Changing a minibinder against a Mut7-C RNAse domain-containing protein

The target, from a Euryarchaeota archaeon, has this sequence: MEPGLPRSRVPRREAEGPPGPRRGAGGEFAVNFACDHMLGTLAKWLRFLGHDVVYPGPLKDDELKAIAEREGRTLLTRDRELSGRAAGSLYIASDDLDEQLVQVLRQFQLPGDLSMTRCSLCNTPLRQVLKADVRGSVPDGVFERQEEFWRCDACGRFYWQGTHWNNMGARMQQIRAKAGSPPE

The starting binder, 64 residues long, reads: NYEDEIFYYFYDLETLEEYEKFLKLLEEFLKSEEFKKLEEGQRKYYKEMYEMYKKQYEKFKKKQ

The predicted pose of the binder on its target:
Amino acid sequence: MEPGLPRSRVPRREAEGPPGPRRGAGGEFAVNFACDHMLGTLAKWLRFLGHDVVYPGPLKDDELKAIAEREGRTLLTRDRELSGRAAGSLYIASDDLDEQLVQVLRQFQLPGDLSMTRCSLCNTPLRQVLKADVRGSVPDGVFERQEEFWRCDACGRFYWQGTHWNNMGARMQQIRAKAGSPPE
Amino acid sequence: NYEDEIFYYFYDLETLEEYEKFLKLLEEFLKSEEFKKLEEGQRKYYKEMYEMYKKQYEKFKKKQ
């Protein structure tokens, strides 16, 4: 029997010996999420930040809680009563996306870096693909202007780092700065 | 649904036609029942997105 595996409740600073759960064998983050139906935009943004986030749509509270428990996910919810019943969940205090992201980054000490690692729509890991393989599958102007492409093999969508990607990056710089400052 | 299409078109707006298609999608979304069901903070996010890209579009159009 091997005691001493890291536990989610062990203070991270005081348990500096073993690596935290944020570094799995495949470069996984320490925490994965499940979002309630009111947090769809937050779920998509967390996926753009490379996080594994289940967003199953409208489910009964017990079904959502069961998914989170079965899969070892932190439940994020706008429902105060659900968060009180779900051990380890986080009640999301604001309906403002930027404040939601600040709260999550602070709570879990997340880096807040954009990445092309997860499909924002279906949560499947993205695969980088050859430019030649995307001809006819993206708008012609995008194909002409972009050199790197990623694909979600589950839903078939393609991704690239265009103008809006840069705007999201700028927004994340402000969010990261606020998450690193004391709350007001 | 509209949110899925908005996130797909999020990644590259470089021509008048691309801006016009995206702004039309956002305008339809802002009138939809899907949008009306969002919390106020989420509705504000999408209204601000529309205004930002509309300003960028008008500047781009004047340079043509």

The site includes a helical stretch of the target carrying T41, K44, W45 and F48, a loop around D95, and a neighbouring surface with R145, R157, W160, H164 and N167. The binder meets it mainly with its first helix, the following loop and its fourth helix. Nothing here was measured: all structures and outcomes are computed. Each candidate is compared with the working design, the best so far, and every change refers to a binder residue.

What does E48I do in the fourth helix?

Prediction: Computed binding goes down. The binder's E48 only grazes the target's R171, and isoleucine makes no lasting contact. Even a loosely placed negative charge may be useful near that arginine. The starting sequence remains the working design.

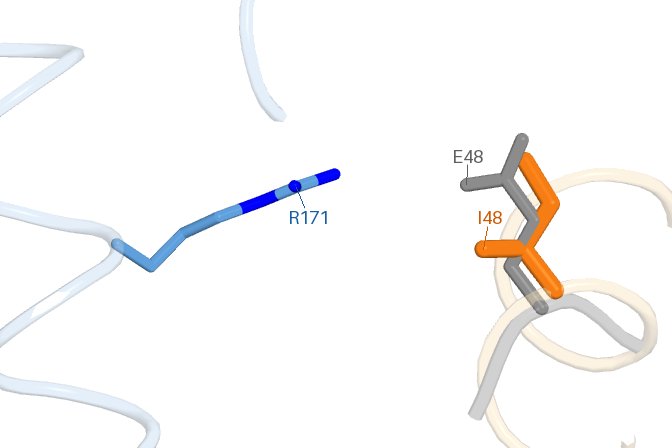
E48I beside the target's R171, with the old side chain gray, the new one orange and target residues blue. The close-ups each come from a single predicted structure, whose polar contacts are dashed; the discussion ignores those that don't recur across predictions.

How does E3I+E5K+E40Q fare?

Prediction: It comes out ahead and becomes the working design. In the first helix, E3 hydrogen-bonded to the target's T41, whereas I3 rests against the target's K44, whose long carbon stem can suit a nonpolar neighbour. K5 gives up the salt bridge from E5 to the target's R157. In the fourth helix, Q40 skims the target's D95 as E40 did, but without a like charge. Elsewhere, the binder's Y8 gains a backbone hydrogen bond to R157, and the binder's own K44 pairs with the target's D96. The credit cannot be assigned to any one change.

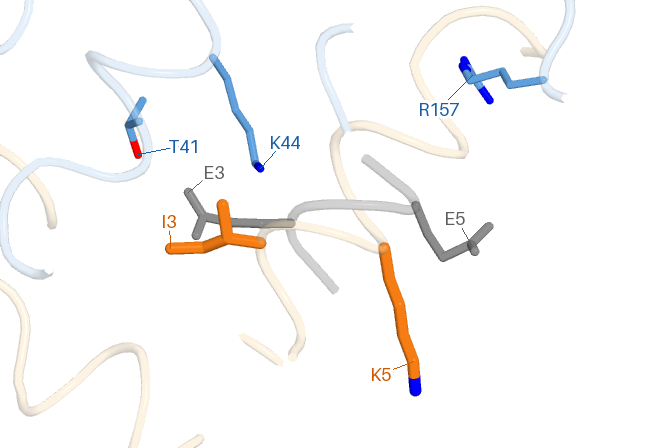
E3I and E5K with the target's T41, K44 and R157.

What follows from I3F in the first helix?

Prediction: It is predicted to be severely damaging, and I3 stays. Isoleucine lay against the target's K44, but with phenylalanine the complex cannot be modelled reliably. Both are hydrophobic, so the ring's size or shape may be the difficulty.

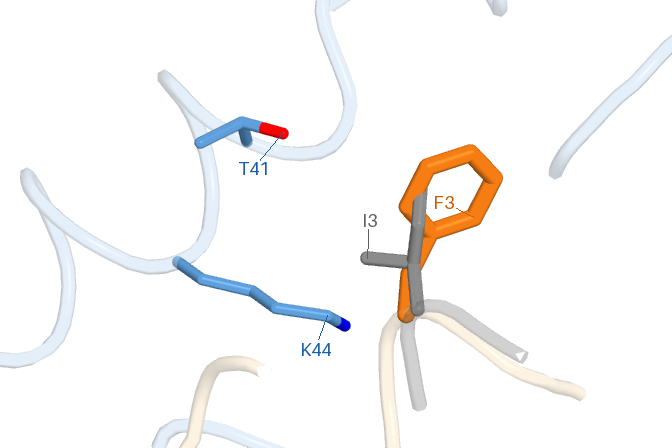
I3F laid onto the earlier design's pose, near the target's T41 and K44.

And I3E+Y8Q+E39D?

Prediction: This candidate falls far behind in the prediction and is set aside. E3 forms a salt bridge with the target's K44, but Q8 only brushes R157 and W160, where tyrosine nestled against L121 and R157. In the loop before the binder's fourth helix, E39 lay against the target's M38 and D95 and paired with R78; the shorter aspartate hardly reaches them. The binder's Q42 and Y46 also lose hydrogen bonds to the target's D95 and T41, respectively. New salt bridges, including one from the binder's E18 to R145, apparently fail to compensate, though no single change can be blamed.

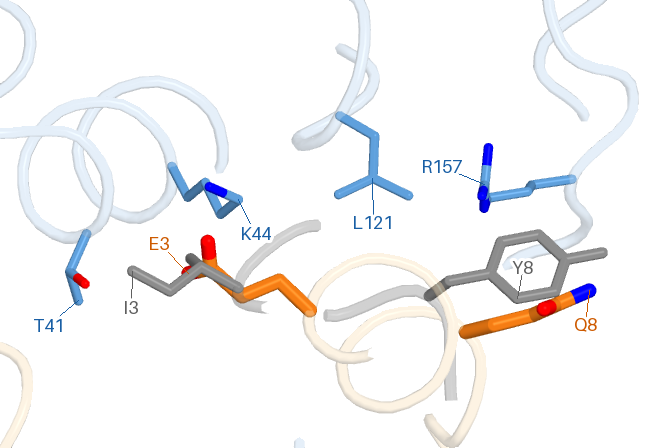
Y8Q and I3E with the target's T41, K44, L121 and R157.

What about L13E, in the loop after the first helix?

Prediction: Computed binding goes up, and E13 joins the working design. Leucine had no consistent contact, while the new residue makes a backbone hydrogen bond to the target's R145. A negative charge plausibly suits the surroundings of an arginine, though the gain could also come from the loop settling differently.

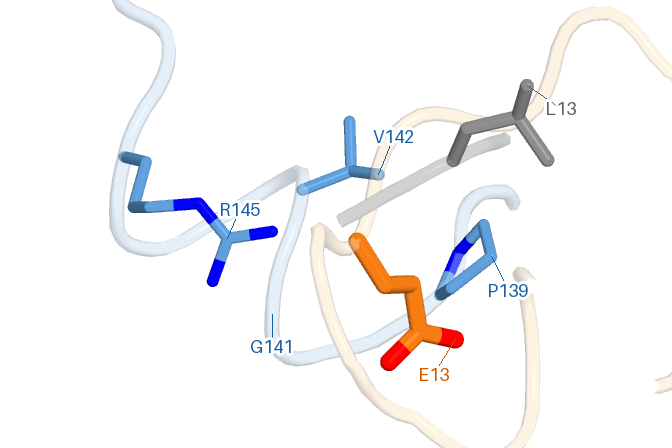
L13E, with the old binder laid onto the new pose, near the target's P139, G141, V142 and R145.

Where does Y46F, in the fourth helix, leave the design?

Prediction: It is predicted to bind more weakly, so tyrosine is retained. Y46 hydrogen-bonds to the target's T41, and phenylalanine, lacking the hydroxyl, scarcely meets it. The binder's I3 also loses contact with the target's K44, and its D12 loses contacts with G162 and the T163 backbone. The hydroxyl may therefore help seat the whole binder.

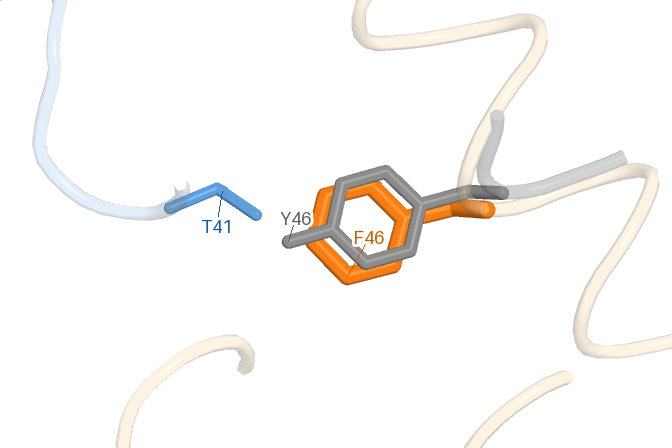
Y46F beside the target's T41.

What is the effect of E48R?

Prediction: Computed binding drops sharply, and the change is discarded. In the current working design, E48 forms a salt bridge with the target's R171. Arginine yields no trustworthy model, possibly because it brings positive charges together. Together with E48I, this suggests a preference for an acidic side chain here.

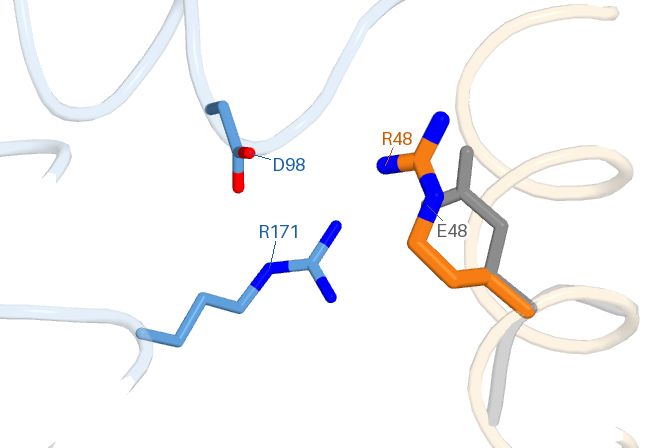
E48R laid onto the earlier design's pose, near the target's D98 and R171.

How does I3V+D4I+D12I compare?

Prediction: It comes out far behind, with no dependable placement on the target, and is dropped. The binder's I3 touched the target's K44, and D4 formed a salt bridge with that lysine. In the loop, D12 sat against the target's G162 and T163, hydrogen-bonding to the latter. Valine offers less surface, and isoleucine can supply neither aspartate's polar side-chain bonds. Any of these differences could contribute.

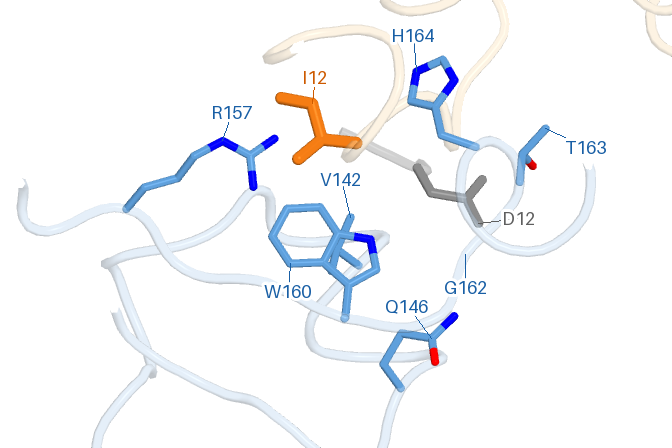
D12I laid onto the earlier design's pose, with target residues including W160, G162, T163 and H164.

What happens with Q56E, late in the fourth helix?

Prediction: It is predicted to weaken binding greatly, so Q56 stays. Glutamine hydrogen-bonds to the target's N167, while the glutamate candidate has no convincing bound structure. Glutamate is similar in shape but charged, and its side chain cannot donate a hydrogen bond. Either difference might matter.

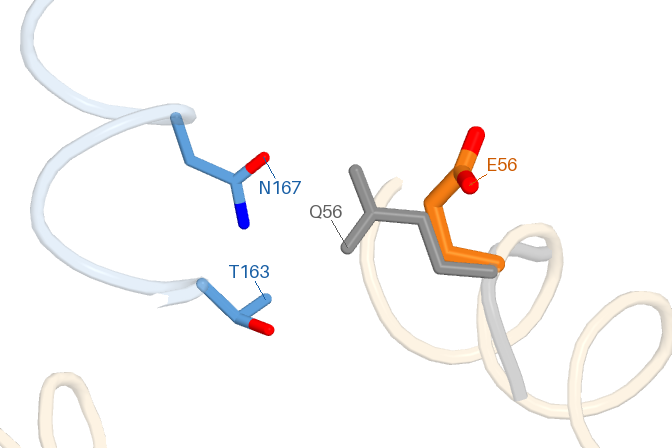
Q56E laid onto the earlier design's pose, near the target's T163 and N167.

And Y45F, earlier in the same helix?

Prediction: This is predicted to be highly damaging and is not kept. The binder's Y45 fits among the target's T41, W45, L97 and R171 and hydrogen-bonds to W45. With phenylalanine, the binder's placement becomes uncertain. Since only the hydroxyl is removed, that bond probably helps anchor the ring.

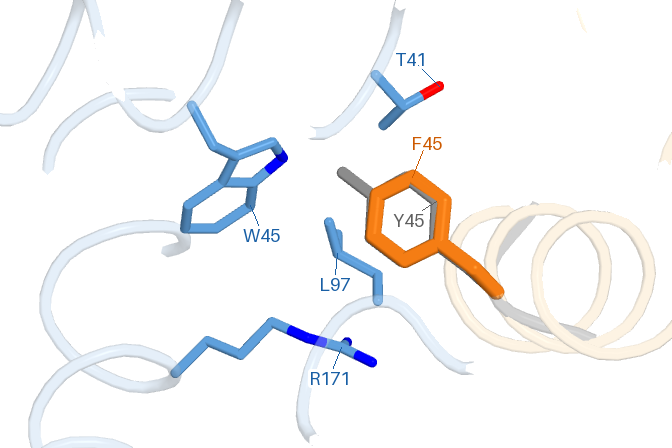
Y45F laid onto the earlier design's pose, among the target's T41, W45, L97 and R171.

What does Y53V do, also in the fourth helix?

Prediction: Computed binding goes down, and Y53 remains. Tyrosine lies against the target's H164 and hydrogen-bonds to H164 and N167, whereas the short, nonpolar valine only grazes H164. The binder's loop also changes partners: Y11 gains contacts with the target's F48, Y159 and W160, while F10 leaves F48 and D12 loses contacts with G162 and T163. Tyrosine's reach and hydroxyl both seem useful.

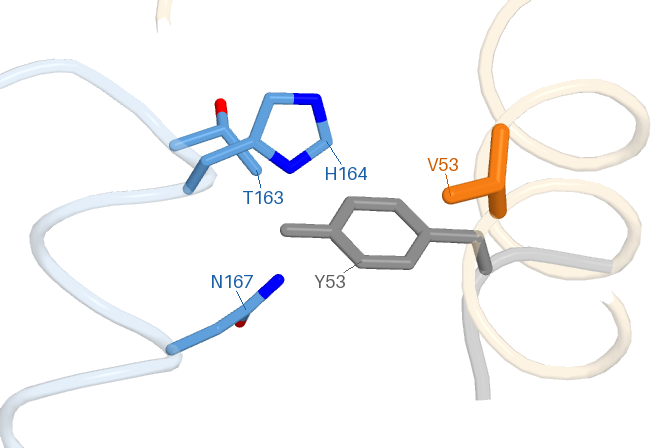
Y53V with the target's T163, H164 and N167.

How does the loop change Y11W turn out?

Prediction: It comes out behind and is left out. Y11 only brushed the target's H164, while tryptophan settles against M116 and Y159. However, the binder's neighbouring D12 loses its close fit with the target's T163 and its hydrogen bond to that residue's backbone. The larger ring may gain its contacts by displacing the loop.

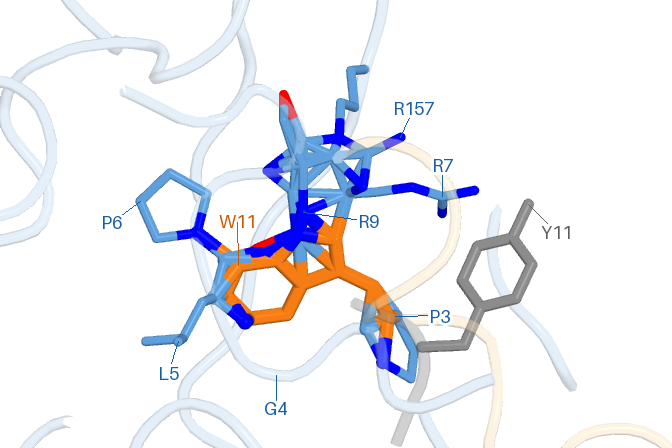
Y11W with the target's P3, G4, L5, P6, R7, R9 and R157.

What comes of I3F+D4Y+F22Y?

Prediction: The candidate is predicted to bind far more weakly, gives no reliable complex and is rejected. The binder's I3 and D4 both engaged the target's K44, and F22, in the second helix, touched H164. Tyrosine cannot reproduce the salt bridge made by D4. Still, I3F alone already caused a large predicted loss, so little can be concluded about the other changes.

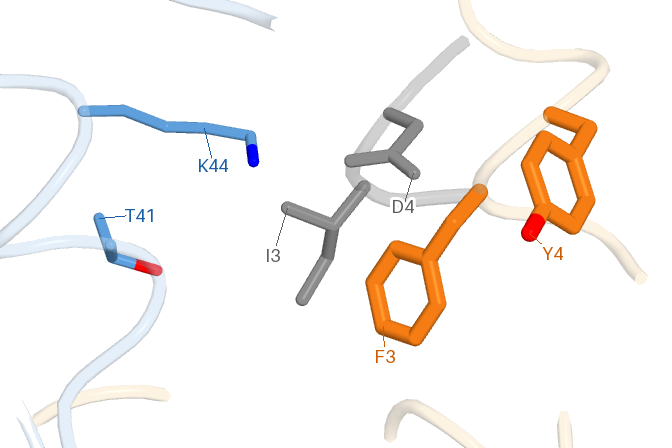
D4Y and I3F laid onto the earlier design's pose, near the target's T41 and K44.

What about Y8F+G41Y+Y53Q?

Prediction: Computed binding falls steeply, with no credible bound arrangement, and the working design stands. The binder's Y8 lay against the target's L121 and R157, G41 made a backbone hydrogen bond to D95, and Y53 engaged H164 and N167. Tyrosine could crowd the close approach that glycine allows, and glutamine lacks the ring of Y53, but the individual effects are unresolved.

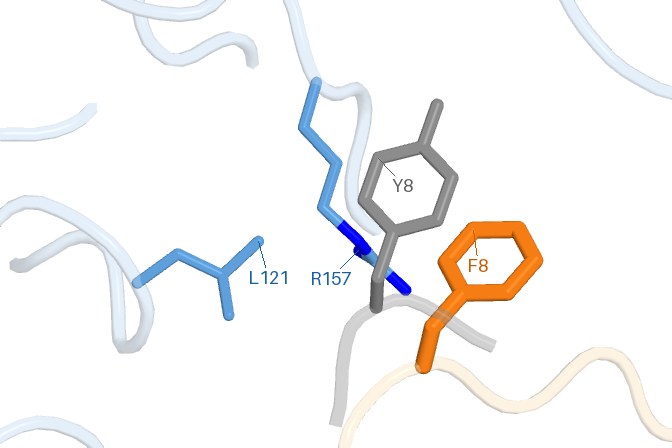
Y8F laid onto the earlier design's pose, near the target's L121 and R157.

What does F10M do in the loop?

Prediction: It is predicted to strengthen binding and is carried forward. Phenylalanine touched the target's F48, H164 and M168, while methionine keeps only H164. The binder's E14 gains contact with the target's G141. A flexible side chain may let the loop sit more comfortably, but the contacts alone do not explain the gain.

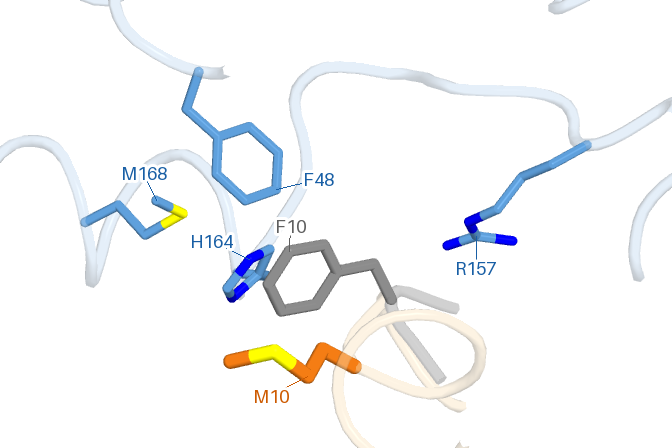
F10M with the target's F48, R157, H164 and M168.

The best design overall carries E3I+E5K+F10M+L13E+E40Q. It comes out far ahead of the start in the prediction, with a confidently modelled interface.

Its sequence is: NYIDKIFYYMYDEETLEEYEKFLKLLEEFLKSEEFKKLEQGQRKYYKEMYEMYKKQYEKFKKKQ

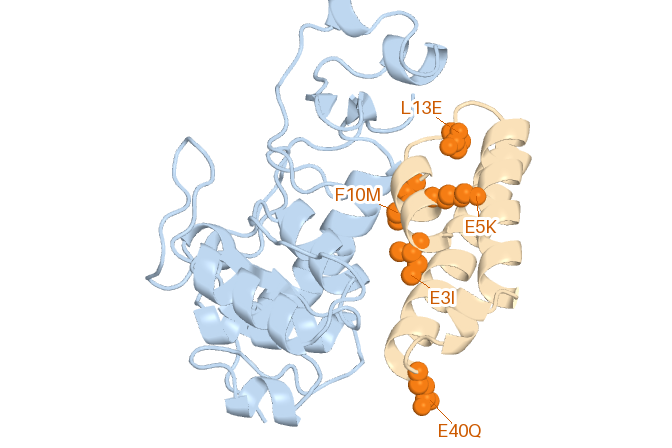
The whole final complex, with the target pale blue, the binder pale orange and side chains that differ from the start as orange spheres.

What does this target want from a binder?

The predictions favor a fourth helix with well-placed polar groups: tyrosines at binder positions 45, 46 and 53, facing the target's W45, T41 and H164, an acid at 48 for R171, and glutamine at 56 for N167. In the first helix and loop, they favor isoleucine over phenylalanine at 3, tyrosine over tryptophan at 11, methionine at 10 and glutamate at 13.

Other modelled supports were changed only in groups or not at all. These are the binder's D4, F7 and Y8 against the target's K44, W45 and R157, respectively, D12 against T163, and E39, G41 and Q42 around D95. The predictions argue against removing the hydroxyls at 45 and 46, placing a positive charge at 48 or a negative one at 56, and adding bulk merely to gain contact.